A binder for this site on bacterial phosphoribosyl-AMP cyclohydrolase faced a mixed chemical problem. Greasy side chains, exposed backbone and charges of both signs lay across helices, strands and loops, and any polar group stripped of water would need a new partner. The binder was an antibody Fv. All structures and binding effects described here were computed, and none was measured.

The target sequence: MDFSLLKFSQDGLIPCIVQDADSGEVLMMAWMNADTLARTLQCGETVFWSRSRQEVWHKGATSGNTQKLVELRYDCDGDTLLARVRPAGPACHTGARSCFFRAFDAPTGS

The starting Fv: VH: QVQLQQWGAGLLKPSETLSLTCAVYGGSFSIYIESWIRQPPGKGLEWIGEIIDGTIITYNPSLKSRVTMSVDTSKNQFSLKVSSVTAADTAVYFCARIYILGKARAVWGKGTTVTVSS VL: QSVLTQPPSASGTPGQRVSISCSGSSSNIRSSNVWWYQQLPGTAPKLLIFFDDERPSGVPDRFSGSKSGTSASLAISGLRSEDEADYYCAAWDVDTWSKVFGTGTKVTVL

In silico complex, binder last:
């Protein structure tokens, strides 16, 4: 991967969508900067930048709910990452497998 | 097939700077990490540092003050410098390239024996 | 201290199973992936296992890795004379953000 192909925000951040590599389920989204992206590639697990805590966030480093990196993709204009992972446990701090477990009501049909 | 060839001066005096170069032959479209690892005689492996896809460099904290790694992308080469060498820097130095996504594989140089004399 | 501890030696006869332990800490083995390297006498190391239990192409399935808590293990089934080598585990230490190697195990085929 050529990091020059990626478009980081003014704050040096890029969003990363996390997908279960086997099921295709979208598990979560979080932010990376260049340093945490490099750490992700080095250790083979997702490492994010916590905007609220202003610190490196190695997903699952304490709980064991790590996300082993299988494949890394970027979108057509290079401003979003897709990390395909093998999760060791729930992605959501609530214990849910995916953070996207709530839905708005579906439109009623015609 | 990817191959690595490494070279550099193998006999140094204390206080000199060790300089090693590793050339990579063969194409790559995948993300790779290029590493330097050393092994003192009769001892285990020590990670010196690595370069992530030609961009970000990470160093072993115990060596960081004396080590510089660099990349020459036009020649497909990466290099290691270790300043102020002592007898403790005597080792075989290996370069390696690791492709970590998908089914990972690694390619290693054959090693360069470095001896720091008195 | 960022050192992964291995037994200094292990041995077996051809066809037997040999296991090599790798003891670490919560800041390395529990919090990141374990790598295993084989080093035949007089040669460069070779990647044998990555991401705790995965094999690169060309590594036979008689080599297997596992991890539990702060410990990892490499198993060699169907031991062969060409397996006589030094074996090293490695992991990222997330406190120092560096790669640490195990102390090494010499496997002897009797």
């Amino acid at each position: 991967m050529d990091f020059s192909l990626l478009k980081f925000s003014q704050d040096g951040l890029i969003p990363c969508i996390v997908q279960d590599a086997d099921s295709g389920e979208v598990l979560m989204m979080a932010w990376m900067n260049a340093d945490t992206l490099a750490r992700t590639l080095q250790c083979g697990e997702t490492v994010f930048w916590s905007r609220s805590r202003q610190e490196v966030w190695h997903k699952g480093a304490t709980s064991g709910n790590t996300q082993k990196l299988v494949e890394l993709r970027y979108d057509c204009d290079g401003d979003t990452l897709l990390a395909r992972v093998r999760p060791a446990g729930p992605a959501c701090h609530t214990g849910a497998r995916s953070c996207f477990f709530r839905a708005f009501d579906a439109p009623t049909g015609s | 097939q990817v191959q690595l060839q490494q070279w550099g001066a193998g006999l140094l005096k204390p206080s000199e700077t060790l300089s090693l170069t590793c050339a990579v032959y063969g194409g790559s479209f995948s993300i790779y990490i290029e590493s330097w690892i050393r092994q003192p005689p009769g001892k285990g492996l020590e990670w010196i540092g690595e370069i992530i896809d030609g961009t970000i460099i990470t160093y072993n904290p115990s060596l960081k003050s004396r080590v510089t790694m660099s990349v020459d992308t036009s020649k497909n080469q990466f290099s290691l410098k270790v300043s102020s060498v002592t007898a403790a820097d005597t080792a075989v130095y290996f370069c390696a390239r690791i492709y970590i996504l998908g089914k990972a594989r690694a390619v290693w140089g054959k090693g360069t024996t470095v001896t720091v004399s008195s | 201290q960022s050192v992964l501890t291995q037994p200094p030696s292990a041995s077996g006869t051809p066809g037997q199973r040999v296991s090599i332990s790798c003891s670490g800490s919560s800041s390395n083995i529990r919090s990141s992936n374990v790598w295993w390297y084989q080093q035949l006498p007089g040669t460069a190391p070779k990647l044998l296992i990555f991401f705790d239990d995965e094999r690169p192409s060309g590594v036979p399935d008689r080599f297997s890795g596992s991890k539990s808590g702060t410990s990892a293990s490499l198993a060699i089934s169907g031991l062969r004379s060409e397996d006589e080598a030094d074996y090293y585990c490695a992991a990222w230490d997330v406190d120092t953000w560096s790669k640490v190697f195990g102390t090494g195990t010499k496997v002897t085929v009797l």

Binder residues are labelled HC (heavy chain) or LC (light chain), and unlabelled residues belong to the target. Numbering runs sequentially along each chain and follows no antibody scheme. Each round was built on and compared with the reference, the best design up to that point.

Round 1 put tyrosine in place of HC Glu50 and glutamate in place of LC Phe51. In silico, the pair lowered affinity sharply. HC Glu50 had hydrogen-bonded to Gln42, and the backbone of LC Phe51 to Lys68. The variant could not be placed reliably on the target, and the loss could not be assigned to either mutation.

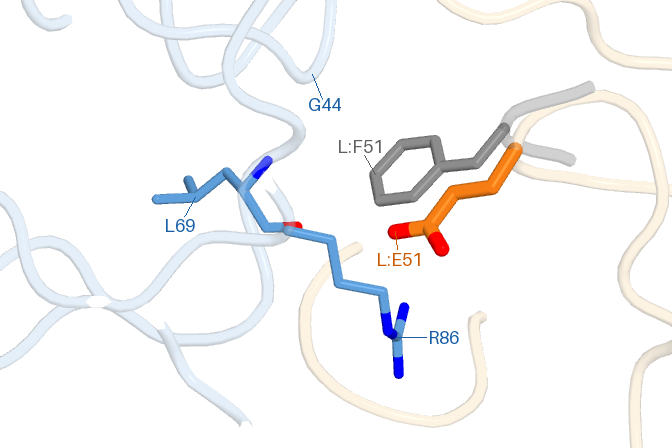
Glutamate in place of LC Phe51, with the old side chain gray, the new one orange, and target Gly44, Leu69 and Arg86 blue. Dashes in these pictures mark polar contacts in a single prediction; some don't hold up in repeat predictions, and the text doesn't count them.

Round 2 tried lysine in place of LC Ser31. Its predicted effect was to reduce binding. The serine had only grazed Glu45, His58 and Ala61, and the variant gave no trustworthy complex from which to read a cause.

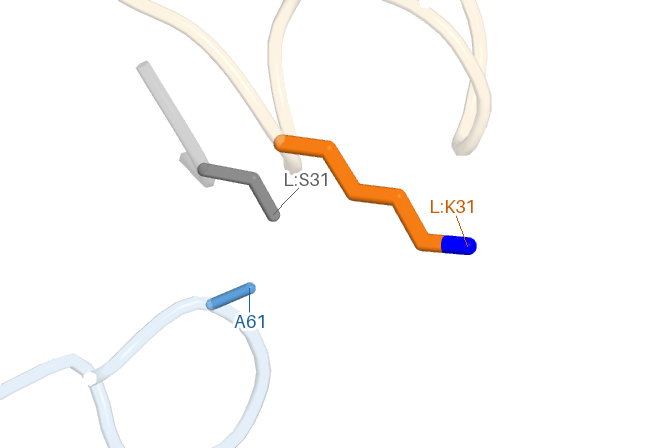
Lysine in place of LC Ser31, beside target Ala61.

Round 3 put glutamine in place of LC Trp92. Taken alone, this mutation was expected to loosen binding. The tryptophan had rested against Gln42 and Cys43 and hydrogen-bonded to the Gln42 backbone, whereas glutamine kept only the packing with Gln42. The LC Asp52 salt bridge to Lys68 and the LC Trp97 hydrogen bond to Gln42 also disappeared, suggesting that the broad ring helped seat the light chain.

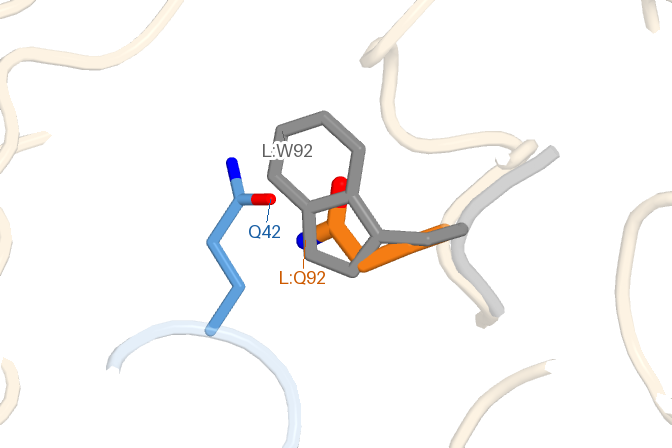
Glutamine in place of LC Trp92 near target Gln42, with the old binder laid onto the new pose.

Round 4 introduced arginine in place of LC Phe51. All told, the variant was predicted to bind more strongly, and it became the reference. The contacts did not explain this. The position lost its backbone hydrogen bond to Lys68, LC Asn33 lost its bond to the Gly44 backbone, and the new positive charge lay near the similarly charged Arg86.

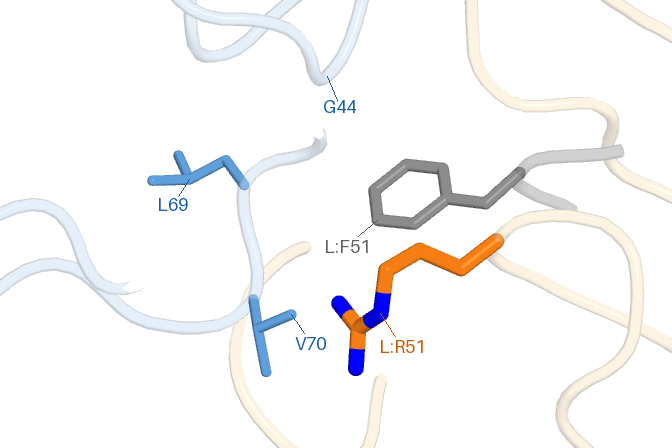
Arginine in place of LC Phe51, with target Gly44, Leu69 and Val70.

In round 5, with threonine in place of HC Tyr32, the binder was expected to hold the target much as before. Neither side chain touched the target consistently, which probably accounted for the tolerance, although a hydrogen bond from LC Asn33 to Lys68 was lost. The reference stood.

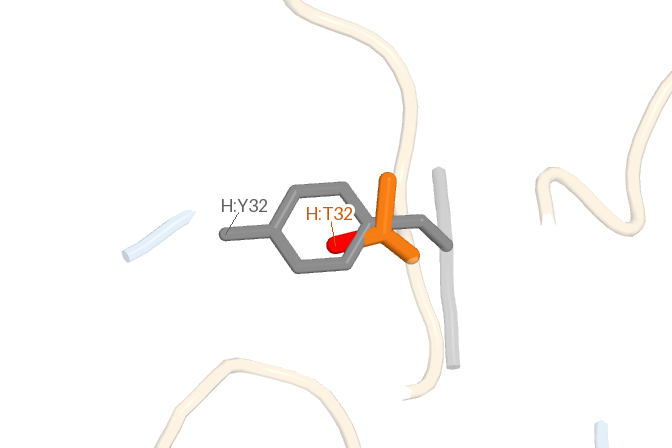
Threonine in place of HC Tyr32, with no target residue close enough to draw.

Round 6 combined phenylalanine in place of LC Ser32 with histidine in place of LC Arg51. In silico, affinity fell, and neither was kept. The phenylalanine retained contact with Cys43 and reached His58, but the serine's backbone hydrogen bond to Lys68 was gone. The histidine lay against Lys68 and hydrogen-bonded to the Leu69 backbone and, through its own backbone, to Arg86. Elsewhere, LC Ser31 gained a hold on Ala61 and HC Ile52 replaced HC Leu101 against Leu41, while HC Asp53 lost its bond to the Phe3 backbone. New contacts thus did not guarantee a better design.

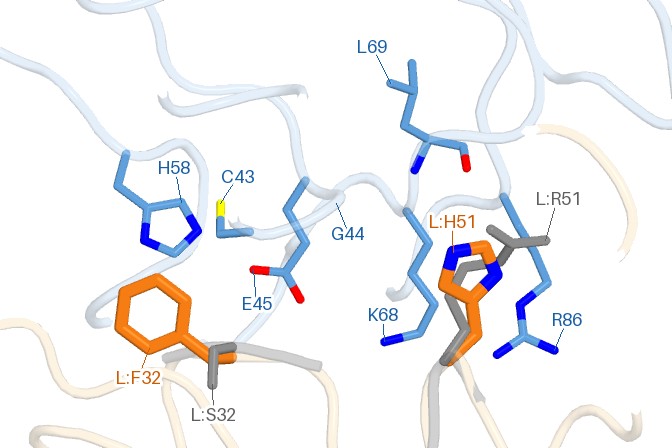
Phenylalanine in place of LC Ser32 and histidine in place of LC Arg51 near target Cys43, His58, Lys68, Leu69 and Arg86, with the old binder laid onto the new pose.

Round 7 put isoleucine in place of HC Thr55. What this did to predicted binding was essentially nothing, and the threonine stayed. Both branched side chains leaned on Phe3, so the hydroxyl appeared dispensable. LC Asn33 again lost its bond to Lys68 without evident cost.

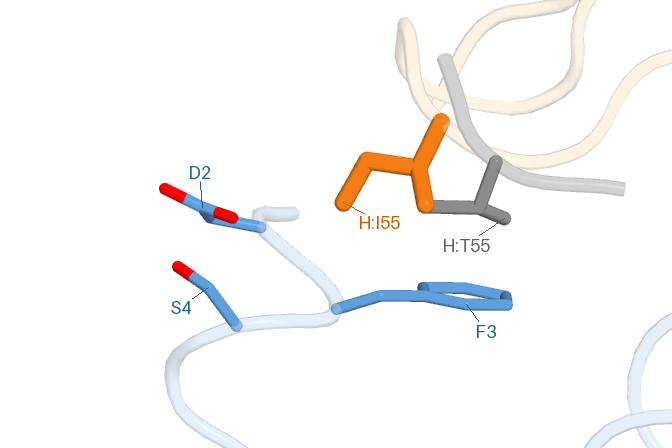
Isoleucine in place of HC Thr55, with target Asp2, Phe3 and Ser4.

Round 8 reversed a charge, with glutamate in place of HC Lys103. On its own, this left modelled binding about as tight as before, and it was not adopted. Neither residue had a steady partner on the target, so the charge probably mattered little. Elsewhere, LC Arg30 gained a hydrogen bond to the Ala61 backbone, and HC Leu101 lost contact with Leu41.

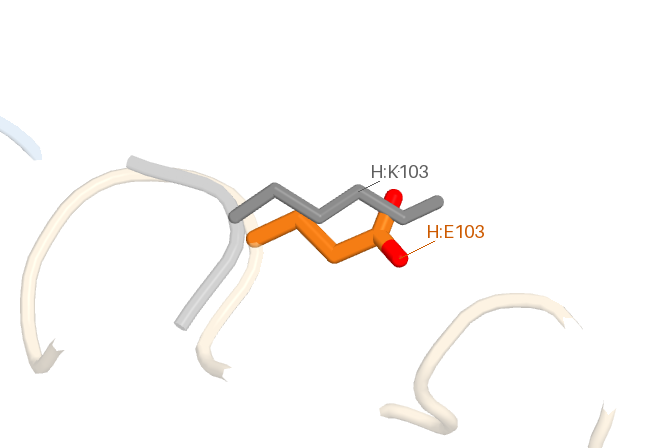
Glutamate in place of HC Lys103, with no target residue near enough to show.

Round 9 tried methionine in place of LC Ser31. Overall, the variant bound no differently in the calculation, and the reference stood. Methionine settled against His58 and Ala61, and LC Arg30 bonded to the Ala61 backbone, while HC Asp53 lost its bond to the Phe3 backbone. Since a long neutral side chain fitted here, lysine's earlier penalty may have come from charge more than length.

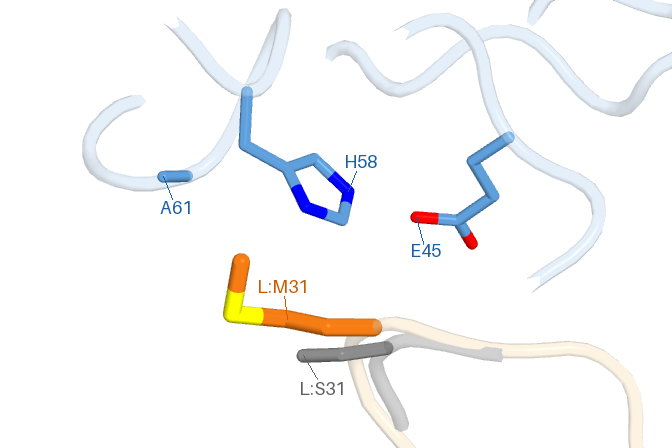
Methionine in place of LC Ser31, with target Glu45, His58 and Ala61.

With isoleucine in place of LC Arg30, in round 10, the binder was predicted to bind about as before. Arginine had merely brushed Glu45 and Ala61, and isoleucine brushed only Glu45, consistent with a position on the rim. HC Leu101 again slipped off Leu41. The mutation was not carried forward.

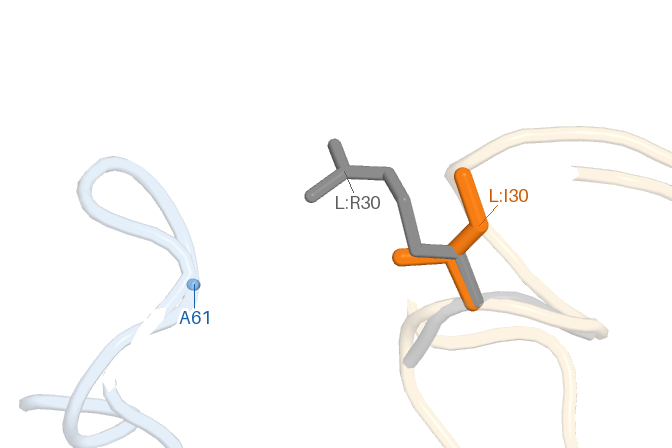
Isoleucine in place of LC Arg30, beside target Ala61.

Round 11 paired serine in place of HC Asp53 with glutamate in place of HC Thr55. In silico, affinity was essentially unaltered, and the reference remained. The aspartate had hydrogen-bonded to the backbone of Asp2 and Phe3 while sitting near the negative charge of Asp2. Serine bonded to the Met1 backbone instead, while glutamate lay against Asp2 and Phe3, inheriting both the Phe3 bond and the charge repulsion. The pair seemed simply to relocate the same compromise.

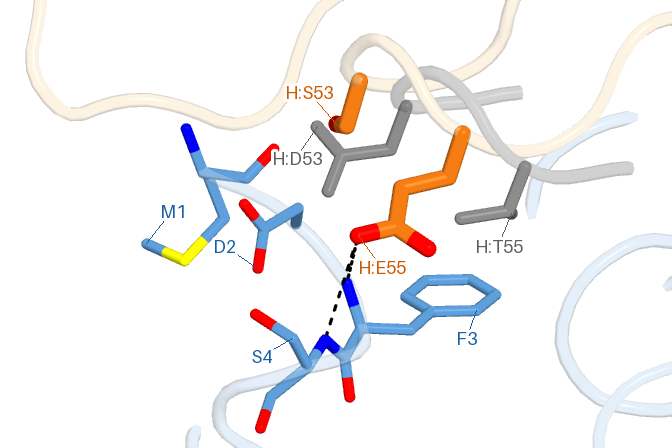
Serine in place of HC Asp53 and glutamate in place of HC Thr55, with target Met1, Asp2, Phe3 and Ser4.

Round 12 put histidine in place of HC Leu101. Its effect on computed binding was a large reduction. Leucine had nestled among Leu41, Leu69 and Leu72, whereas histidine touched only Glu71. The polar ring was presumably a poor match for this hydrophobic patch and forfeited the benefit of shielding it from water.

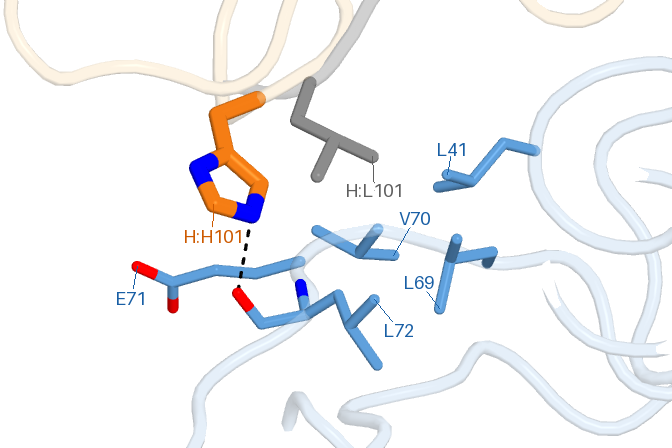
Histidine in place of HC Leu101, with target Leu41, Leu69, Val70, Glu71 and Leu72.

Round 13 brought glycine in place of HC Ser30 and phenylalanine in place of HC Leu101. Taken together, they left predicted binding about level with the reference, which was retained. Glycine, like serine, only skimmed Met1. Phenylalanine covered Leu41, Leu69 and Leu72 and extended to Val70 and Glu71, though the backbone hydrogen bond between HC Gly102 and Val70 was lost. Beside the histidine result, this suggested that the patch could accept a ring if it was nonpolar.

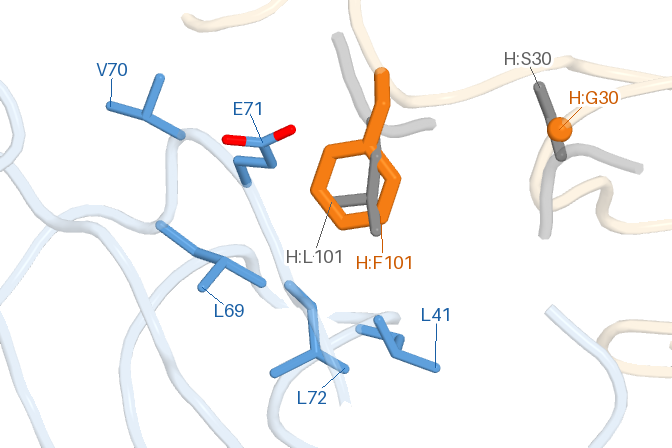
Phenylalanine in place of HC Leu101 and glycine in place of HC Ser30, with target Leu41 and Leu69 through Leu72.

Round 14 tried tyrosine in place of LC Asp52. All told, the variant was predicted to bind more weakly. Aspartate had formed a salt bridge with Lys68. Tyrosine lay along that lysine and hydrogen-bonded to it, but a neutral hydroxyl was probably a poor substitute for a countercharge. LC Asn33 also lost its bond to Lys68, and HC Leu101 its contact with Leu41.

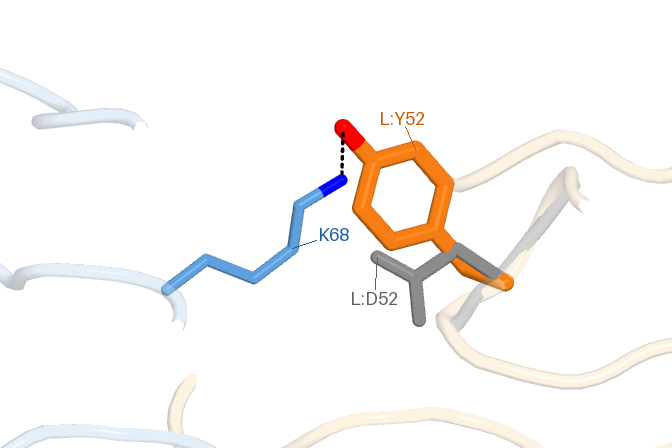
Tyrosine in place of LC Asp52, beside target Lys68.

In round 15, with leucine in place of HC Ile100, expected binding stayed much the same, and the reference was kept. Both isomers pressed against Leu41, so nonpolar bulk appeared to matter more than branching. The backbone bond between HC Gly102 and Val70 was again lost with no clear penalty.

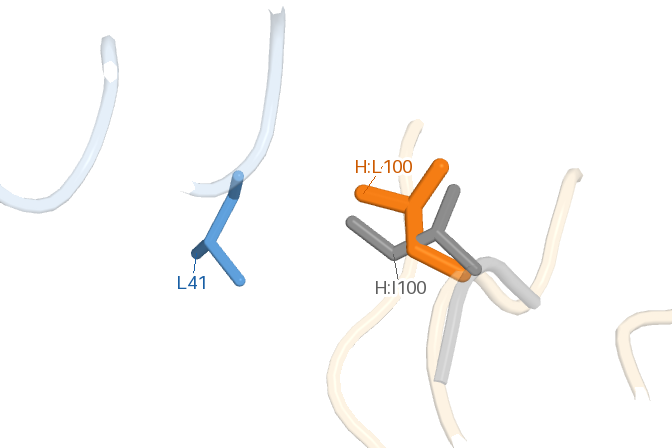
Leucine in place of HC Ile100, beside target Leu41.

Round 16 put tryptophan in place of LC Ser32. In silico, affinity dropped steeply. Serine had fitted against Cys43 with its backbone bonded to Lys68, and no dependable binding arrangement emerged for the variant. Crowding was a plausible cause, consistent with the phenylalanine of round 6, although that mutation had not been tested alone.

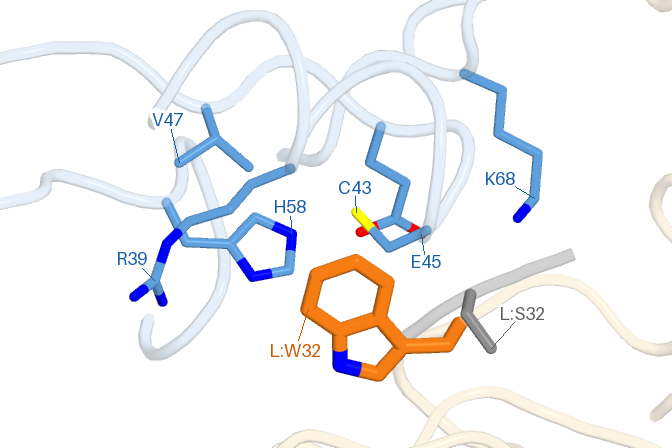
Tryptophan in place of LC Ser32, laid onto the earlier design's pose, with target Arg39, Cys43, Glu45, Val47, His58 and Lys68.

Round 17 introduced aspartate in place of LC Trp97. What this did to predicted binding was improve it, and the variant became the reference. Tryptophan had lain against Arg39 and Cys43, whereas aspartate made only glancing contact with Arg39. HC Leu101 gained contact with Val70 and Glu71, and LC Arg30 bonded to the Ala61 backbone. HC Glu50 lost its bond to Gln42, and HC Asp53 lost both its Phe3 backbone bond and its close approach to the charge of Asp2. Attraction to Arg39 or this wider resettling may have supplied the gain.

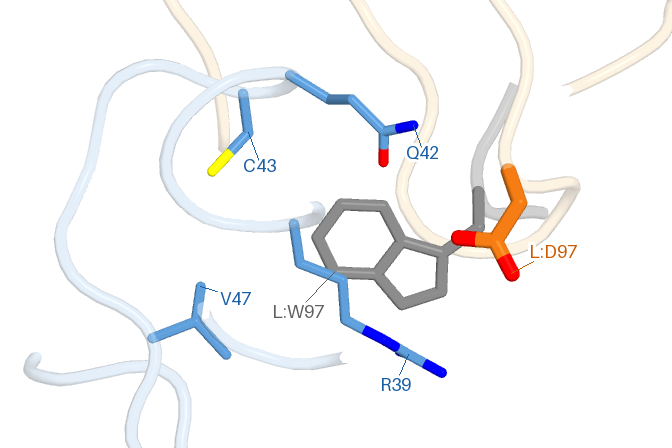
Aspartate in place of LC Trp97, with target Arg39, Gln42, Cys43 and Val47.

Round 18 combined threonine in place of LC Asn33 with arginine in place of LC Lys99. As a pair, they were predicted to tighten binding, and both were kept. Threonine preserved the backbone-to-backbone hydrogen bond with Cys43 and added packing against Gly44 and Lys68. Arginine hydrogen-bonded to the Gln42 backbone, where lysine had made no lasting contact. Threonine's methyl group, arginine's longer reach or both could have contributed.

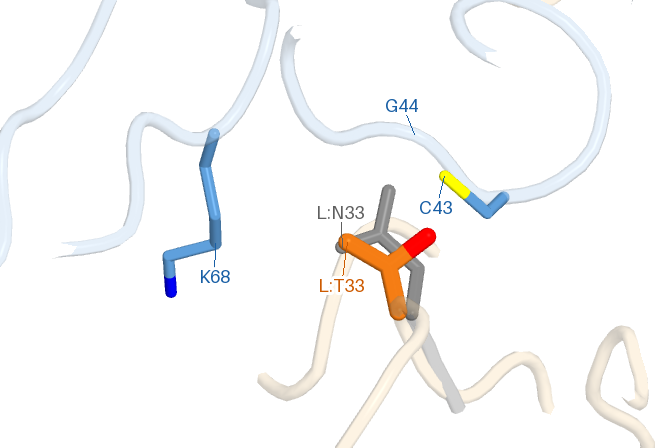
Threonine in place of LC Asn33, with target Cys43, Gly44 and Lys68.

That variant was the best design overall: VH: QVQLQQWGAGLLKPSETLSLTCAVYGGSFSIYIESWIRQPPGKGLEWIGEIIDGTIITYNPSLKSRVTMSVDTSKNQFSLKVSSVTAADTAVYFCARIYILGKARAVWGKGTTVTVSS VL: QSVLTQPPSASGTPGQRVSISCSGSSSNIRSSTVWWYQQLPGTAPKLLIFRDDERPSGVPDRFSGSKSGTSASLAISGLRSEDEADYYCAAWDVDTDSRVFGTGTKVTVL

It carried LC Thr33, LC Arg51, LC Asp97 and LC Arg99 with an unchanged heavy chain, and it was predicted to bind far better than the start. In its confidently modelled interface, LC Asp97 formed a salt bridge with Arg39. LC Arg51, still near Arg86, rested on Val70 and hydrogen-bonded to the Leu69 backbone.

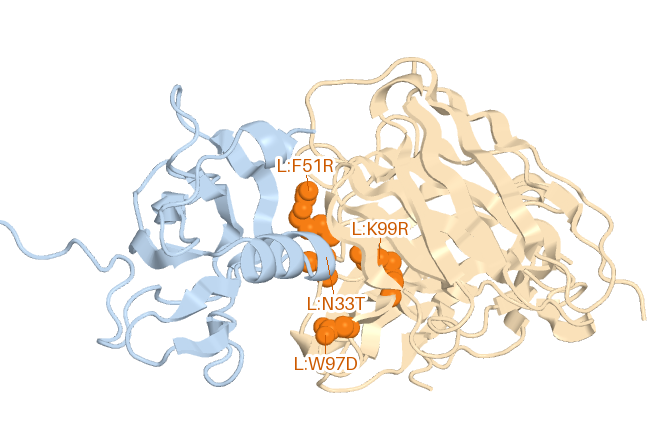
The whole final complex, with the target pale blue, the binder pale orange and the side chains that differ from the start as orange spheres.

On the heavy chain, the predictions favored nonpolar cover. HC position 101 needed leucine or a comparable hydrophobe against the strand from Leu69 to Leu72, and HC position 100 accepted isoleucine or leucine against Leu41. HC Ile31, HC Ile52 and HC Ile56 extended that cover around Leu41 and Phe3, and HC Thr58 bonded to Gln42, though these positions were never varied.

On the light chain, they favored the ring of LC Trp92 over Gln42 and Cys43, a small residue at LC position 32, and acids facing the target's bases: LC Asp52 at Lys68 and LC Asp97 at Arg39, alongside the untested LC Glu54 at Arg86. They also favored LC Arg51 and the pairing of LC Thr33 with LC Arg99, all of which ended up bonded to target backbone. The choices to avoid, by the same predictions, were a polar ring at HC position 101, bulk at LC position 32, lysine at LC position 31, and removal of either the LC Trp92 ring or the LC Asp52 charge.